The target was an orphan protein from Shewanella.

Target sequence: MKLSVSNHTSNLYAKYVNVLACGDKPVSVFKLQEFTQDLAECQLLLNDFKWDDWYQNSHLVDSPEYIADASLHECQLLLTAMTRLERFSPGVMDNMRRQGVLIAILERCNNFSVKLAC

Starting nanobody, numbered sequentially: EVQLLESGGGEVQPGGSLRLSCAASGFTVSDSDMSWYRQAPGKQREWVSTILVTGTPLYAESVKGRFTISRDNAKNTLYLQMSSLRAEDTAVYYCAKGDGSHILDPFLIGRYWGQGTLVTVKP

Co-folded model of the target and the binder:
């Protein structure tokens, strides 16, 4: 059964909203790995990622307001960069969680009308 | 007060090499992600390279294999070793520091910059 992007990403938001909520409690490495796999299965991670594209769009992490208006590609770019950086610098994903960036991305993804294969 | 002072620019032939330096004061270079950016005349400033706090280097595709970012913690200095230089590498090169200890701080252009050093690769 094909589901709309809003159905798939609503499931991600529901599954992760409490786990990824802002706060001081770190999220476990195991939970972050599960999250990353779910992102890949929902096609929220880019296969053709280039660091150039990330660094040219660096303003997106300045404010949740920028994320609220982000395109699907911009959300994919943010999520891909963070998952890649986590492998080099453990703690990136938890830092983005603490700043409300991860929740803002998931909330934004609830509003897309584009079908994604999950 | 955070200060960044770039040096080492100059004129060079195609295929040549230069080493850029960025002397830092007011913070410890190993405590921040540190970056190099460049701006050619009439173009937007573009990202060149970042060294993460962990020491992991990242490079733009156009410079990968030719440029090497490094730091010397004893001298509190960031370096960019440039090799196999091409005409399109001609630009003013800027050293940049993000704000605080966030891993993505180098993504926030304009936080702390040096005045730049000019690299000219002759045609």
């Amino acid at each position: 059964m094909k589901l709309s992007v809003s159905n798939h990403t609503s499931n991600l938001y529901a599954k992760y909203v409490n786990v990824l909520a802002c706060g001081d409690k770190p999220v476990s490495v195991f939970k972050l790995q599960e999250f990353t796999q779910d992102l890949a299965e929902c096609q929220l991670l880019l296969n053709d990622f280039k660091w150039d594209d990330w660094y040219q769009n660096s303003h997106l992490v300045d404010s949740p307001e920028y994320i609220a208006d982000a395109s699907l590609h911009e959300c994919q770019l943010l999520l891909t960069a963070m998952t890649r950086l986590e492998r080099f610098s453990p703690g990136v994903m938890d830092n983005m969680r603490r700043q409300g960036v991860l929740i803002a991305i998931l909330e934004r993804c609830n509003n897309f009308s584009v079908k994604l294969a999950c | 007060e955070v200060q960044l002072l770039e040096s080492g620019g100059g004129e060079v032939q195609p295929g040549g090499s230069l080493r850029l330096s960025c002397a830092a004061s007011g913070f410890t270079v190993s405590d921040s992600d540190m970056s190099w950016y460049r701006q050619a005349p009439g173009k937007q400033r573009e990202w060149v390279s970042t060294i993460l706090v962990t020491g992991t280097p990242l490079y733009a595709e156009s410079v990968k294999g030719r440029f090497t970012i490094s730091r010397d913690n004893a001298k509190n200095t960031l370096y960019l070793q440039m090799s196999s230089l091409r005409a399109e590498d001609t630009a003013v090169y800027y050293c940049a520091k993000g704000d605080g200890s966030h891993i993505l701080d180098p993504f926030l252009i304009g936080r702390y910059w040096g005045q730049g050093t000019l690299v000219t690769v002759k045609p």

All structures and effects below were predicted by a structural model and, though plausible, were not verified by measurement.

## Round 1

The CDR3 mutations L104G, F107L and G110P seemed to help predicted binding, and the variant became the incumbent. Unlike the starting nanobody, it could be placed confidently, with L107 against target W54, V61 and M96. G104 and P110 made no stable contact, although glycine's flexibility and proline's rigidity may have reshaped the loop.

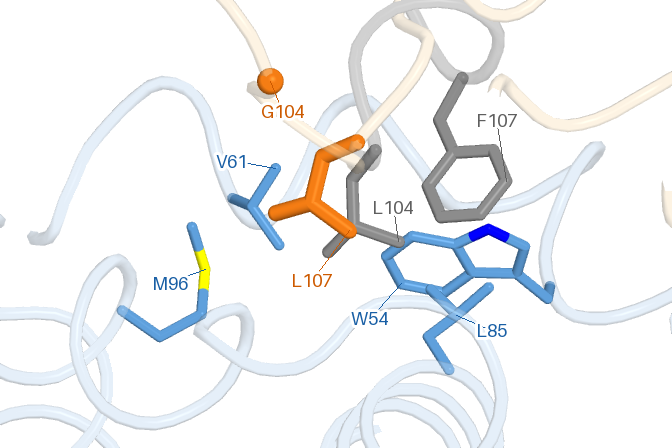
F107L and L104G near target W54, V61, L85 and M96 (blue), with old side chains (gray) overlaid on the pose of the new (orange). Each close-up shows one of several predicted models, with close polar atoms joined by dashes; only those that persist from model to model count as bonds in the text.

## Round 2

With T50N in CDR2 and D105T in CDR3, modelled binding was looser than the incumbent's. N50 kept threonine's packing against target Y55 and added a hydrogen bond. D105 had grazed target N95 and Q99, whereas T105 hydrogen-bonded to N95. These bonds apparently did not compensate for other changes, including lost packing between binder I109 and target V61.

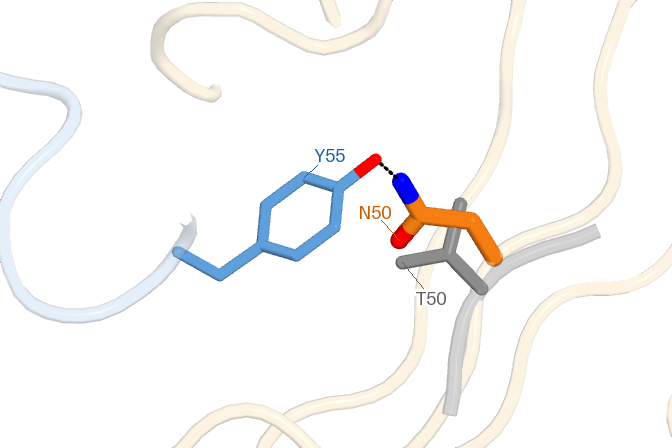
T50N beside target Y55.

## Round 3

D105Y and R111Y, both in CDR3, were expected to weaken the complex greatly. No reliable pose remained. Removing the salt bridge from R111 to target D62 was one possible cause, and added bulk at position 105 another.

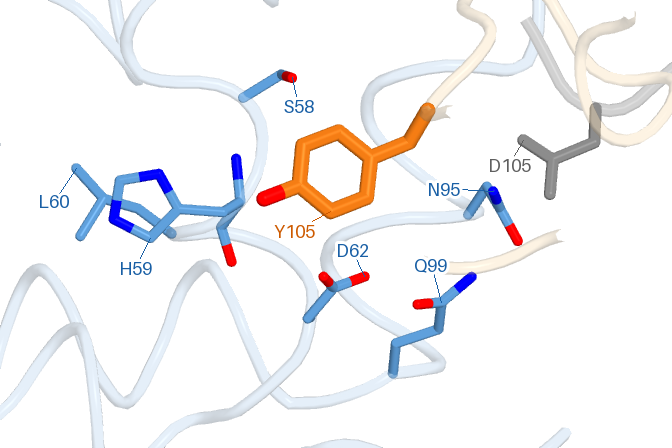
D105Y overlaid on the incumbent's pose, near target D62, N95 and Q99.

## Round 4

With L58W in CDR2 and R111S, the predicted hold on the target was far looser than the incumbent's, and placement became uncertain. L58 had rested against target W51 and Y55, where tryptophan may have fitted poorly, and serine could not reproduce the R111 salt bridge.

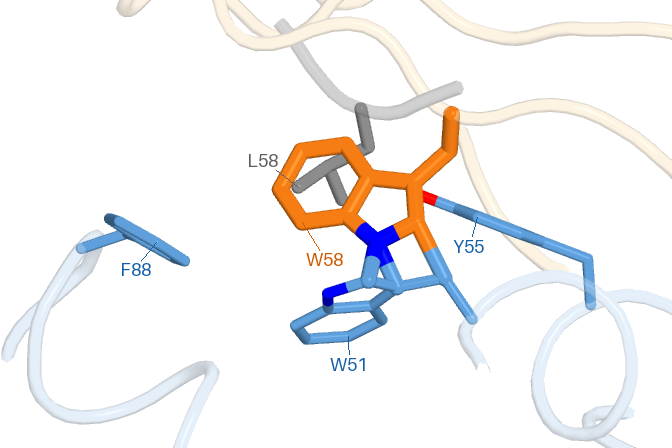
L58W with target W51, Y55 and F88.

## Round 5

Carrying T50Y, L58I and I109N, the nanobody was predicted to be a much weaker binder and had no dependable pose. All three original residues had supplied packing: T50 against target Y55, L58 against W51 and Y55, and I109, in CDR3, against V61 and D62. Their contributions could not be separated.

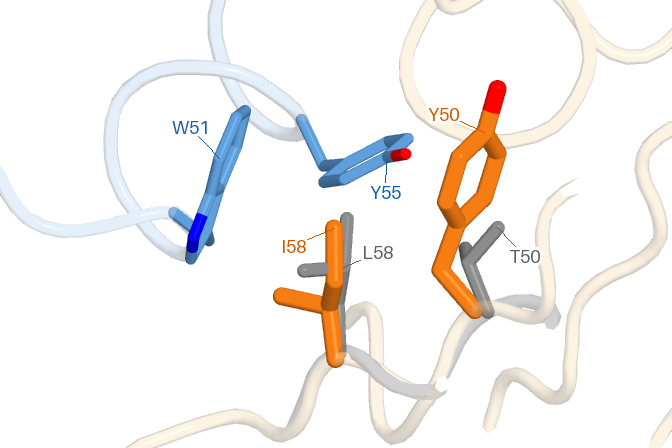
L58I and T50Y overlaid on the incumbent's pose, beside target W51 and Y55.

## Round 6

Swapped into the incumbent's CDR3, P106A and L108R greatly boosted predicted binding, and both were carried forward. L108 had only brushed target Y55 and S58. R108 lay against target V61, hydrogen-bonded to its backbone and to Q99, and formed a salt bridge with D62. Arginine's long aliphatic stem and charged tip plausibly suited this mixed surface.

A106 exchanged proline's packing against target V92 for a backbone hydrogen bond to Y55. Binder L107 left target M96 and settled among W51, W54, A81, M82 and L85. Binder I103 gained packing against target G91 and V92, as did framework E61 against target K50, while I109 lost its packing with target V61.

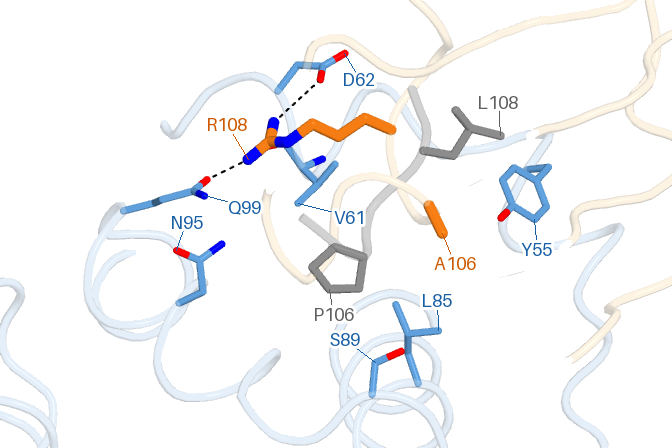
L108R and P106A with target Y55, V61, D62 and Q99.

## Round 7

The CDR3 mutations I103G and R108W seemed to hurt predicted binding relative to the new incumbent. Glycine lost isoleucine's packing and its backbone hydrogen bond to target N95. W108 traded arginine's contacts for packing against target Y55 and a backbone hydrogen bond to S58. The pose shifted, and new backbone hydrogen bonds from framework R45 and W47 to target Q56 apparently fell short of compensating.

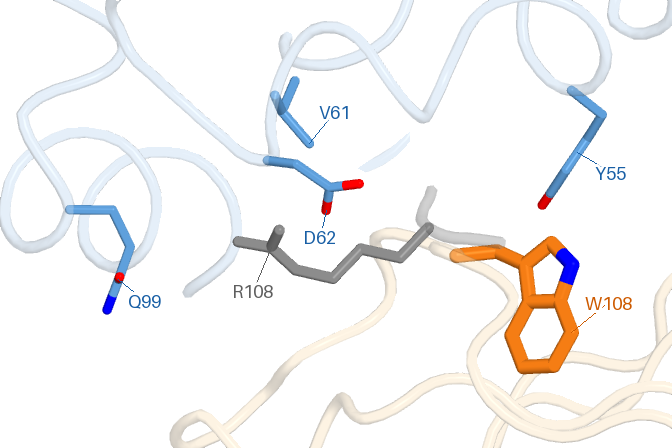
R108W with target Y55, V61, D62 and Q99.

## Round 8

G104L, L107F and R108L restored three starting residues, and computed binding was far looser than the incumbent's. The variant could not be placed reliably. It lacked arginine's polar tip and carried larger side chains both at the closely packed position 107 and at 104, where glycine had skimmed target L85, V92 and M96.

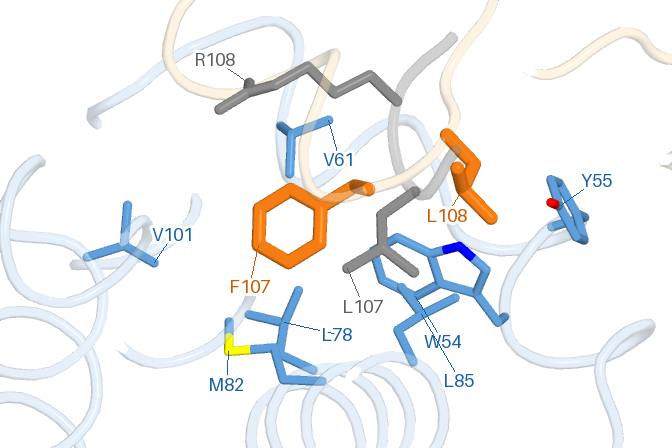
L107F and R108L with target W54, Y55, V61, M82 and L85.

## Round 9

L58Y and R108L were expected to weaken the complex severely, and no convincing pose emerged. Leucine could not supply arginine's salt bridge or side-chain hydrogen bonds, while tyrosine may have disturbed the packing of binder position 58 against target W51.

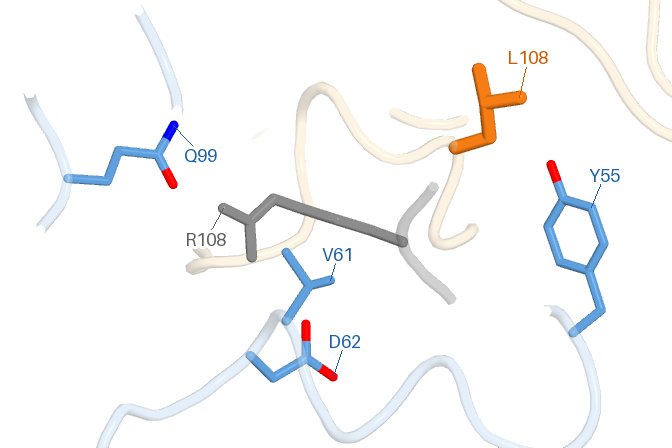
R108L overlaid on the incumbent's pose, near target Y55, V61, D62 and Q99.

## Round 10

With L52F in CDR2 and L107R, the modelled grip was much looser than the incumbent's. F52 retained leucine's contacts with target L85 and F88. R107, however, left the hydrophobic patch for target S58, V61 and D62. The pose shifted and binder I103 lost its contacts, suggesting that the salt bridge from R107 to D62 was a poor exchange for nonpolar packing.

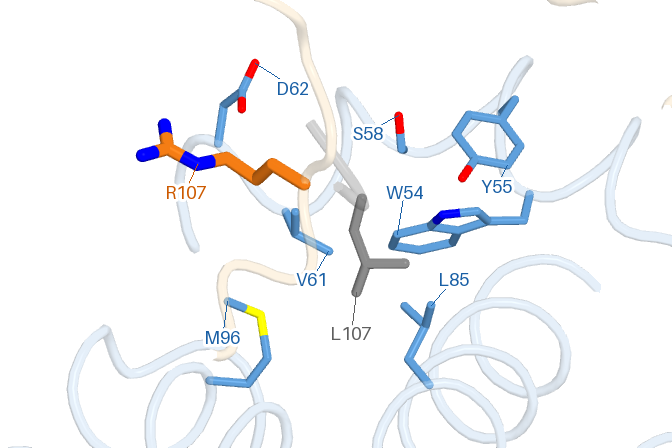
L107R with target W54, S58, V61 and D62.

## Round 11

Carrying I103K, L107H and I109V, the nanobody was predicted to bind far more weakly. K103 only grazed target N95, and H107 made marginal contact with target W54, L85 and V92. Replacing two well-packed aliphatic residues with polar ones probably outweighed the gains, which included V109 packing against target H59.

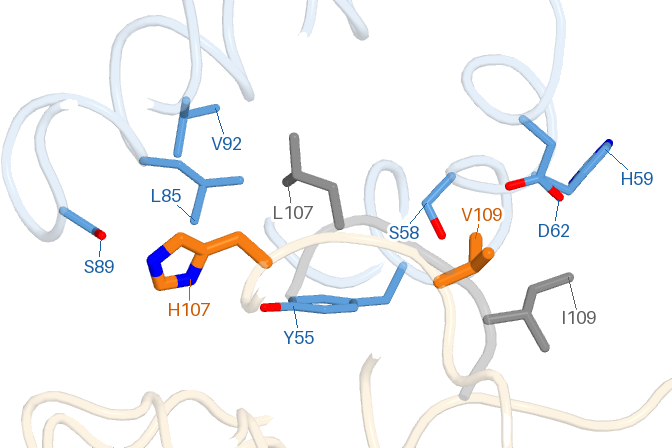
L107H and I109V with target H59, L85 and V92.

## Round 12

Introduced into the incumbent, Y59E in CDR2, R108E and I109V impaired predicted binding. Binder position 59 stayed in glancing contact with target D52, and V109 packed against target S58, which isoleucine had only brushed. E108 kept contacts with target V61 and Q99 but lost the hydrogen bond to the V61 backbone and the salt bridge to D62, a plausible source of the decline.

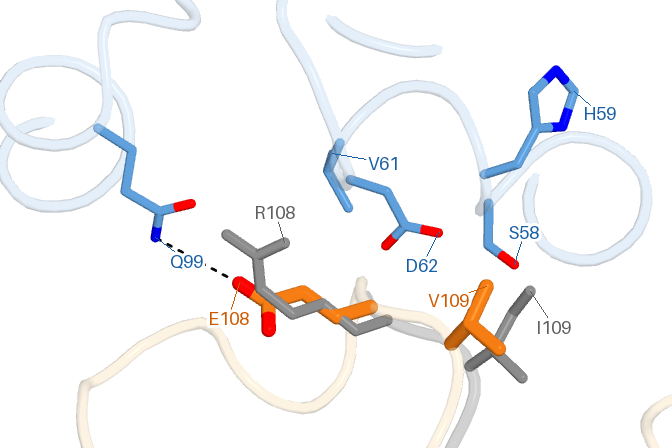
R108E and I109V with target S58, V61, D62 and Q99.

## Round 13

T56V in CDR2, I103W and R108S seemed to hurt modelled binding badly. V56 preserved threonine's packing against target F88. W103 scarcely reached target N95, suggesting that hydrophobic bulk alone could not replace isoleucine, and S108 appeared too short to engage target V61 and D62 closely.

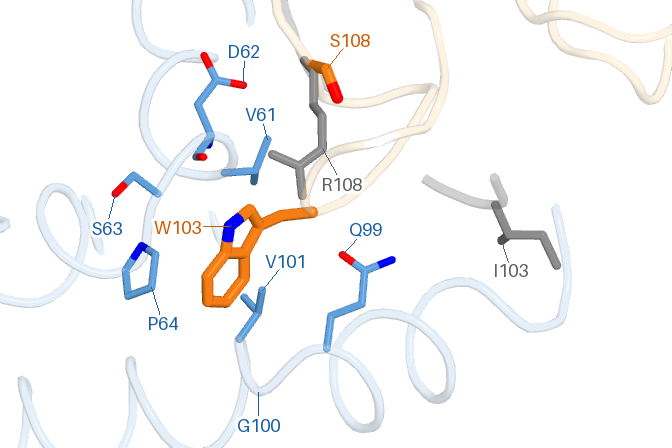
I103W and R108S near target V61, D62 and Q99, with the incumbent overlaid on the variant's pose.

## Round 14

With L107F and R108L, computed binding was far looser than the incumbent's. F107 lay against target V61 and M96 instead of in leucine's patch, and L108 met only target Y55. Binder R111 took over the salt bridge to target D62 without rescuing the design. A pose survived here but not in round 8, which differed only by G104L, suggesting that glycine at 104 helped the loop to seat.

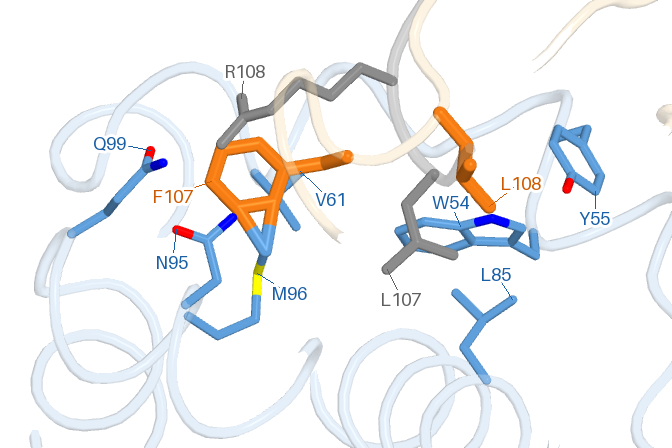
L107F and R108L with target Y55, V61 and M96.

## Round 15

L52I, R108F and I109D were expected to destabilize the complex greatly, and the pose was unresolved. Phenylalanine lacked arginine's polar tip, and D109 introduced a negative charge where isoleucine had bordered target D62, possibly causing repulsion. Whether I52 could maintain packing against target L85 and F88 was unknown.

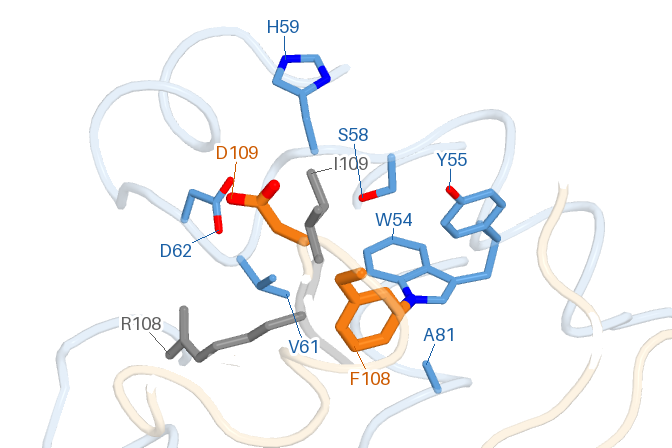
R108F and I109D with target S58, V61 and D62.

## Round 16

With L58F, L107E and R108Y, the predicted hold was far weaker than the incumbent's, and no trustworthy placement was found. Glutamate probably suited leucine's hydrophobic patch poorly, tyrosine could not form the salt bridge to target D62, and F58 added bulk beside target W51.

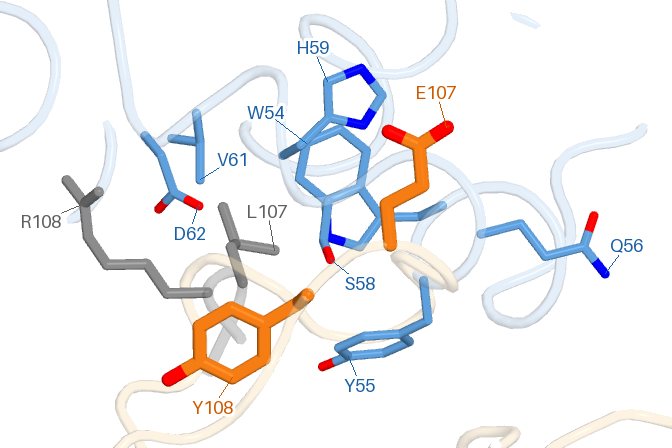
L107E and R108Y overlaid on the incumbent's pose, near target W54, V61 and D62.

## Final design

The round 6 design, carrying L104G, P106A, F107L, L108R and G110P, was the best overall. It was predicted to bind far better than the start, with moderate confidence in its interface.

Final sequence: EVQLLESGGGEVQPGGSLRLSCAASGFTVSDSDMSWYRQAPGKQREWVSTILVTGTPLYAESVKGRFTISRDNAKNTLYLQMSSLRAEDTAVYYCAKGDGSHIGDALRIPRYWGQGTLVTVKP

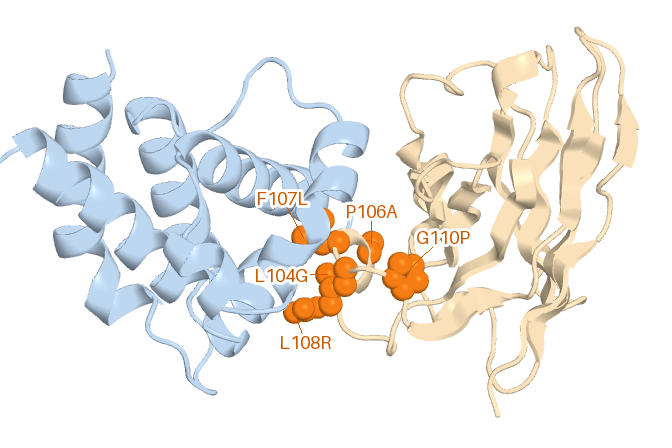
The final complex, with the target pale blue, the binder pale orange and side chains differing from the start as orange spheres.

The predictions favored an interface carried by CDR3: leucine at 107 against target W51, W54, A81, M82 and L85; arginine at 108 engaging target V61, D62 and Q99; and isoleucine at 103 over target G91 and V92, with small residues at 104 and 106. In support, binder W47 and L58 covered target W51, while binder L52 and T56 met target F88.

They disfavored charged or aromatic residues at 107, every tested replacement of I103 or R108, and aromatic residues at binder position 58. Because mutations were always introduced in combination, these preferences for individual positions remained inferences.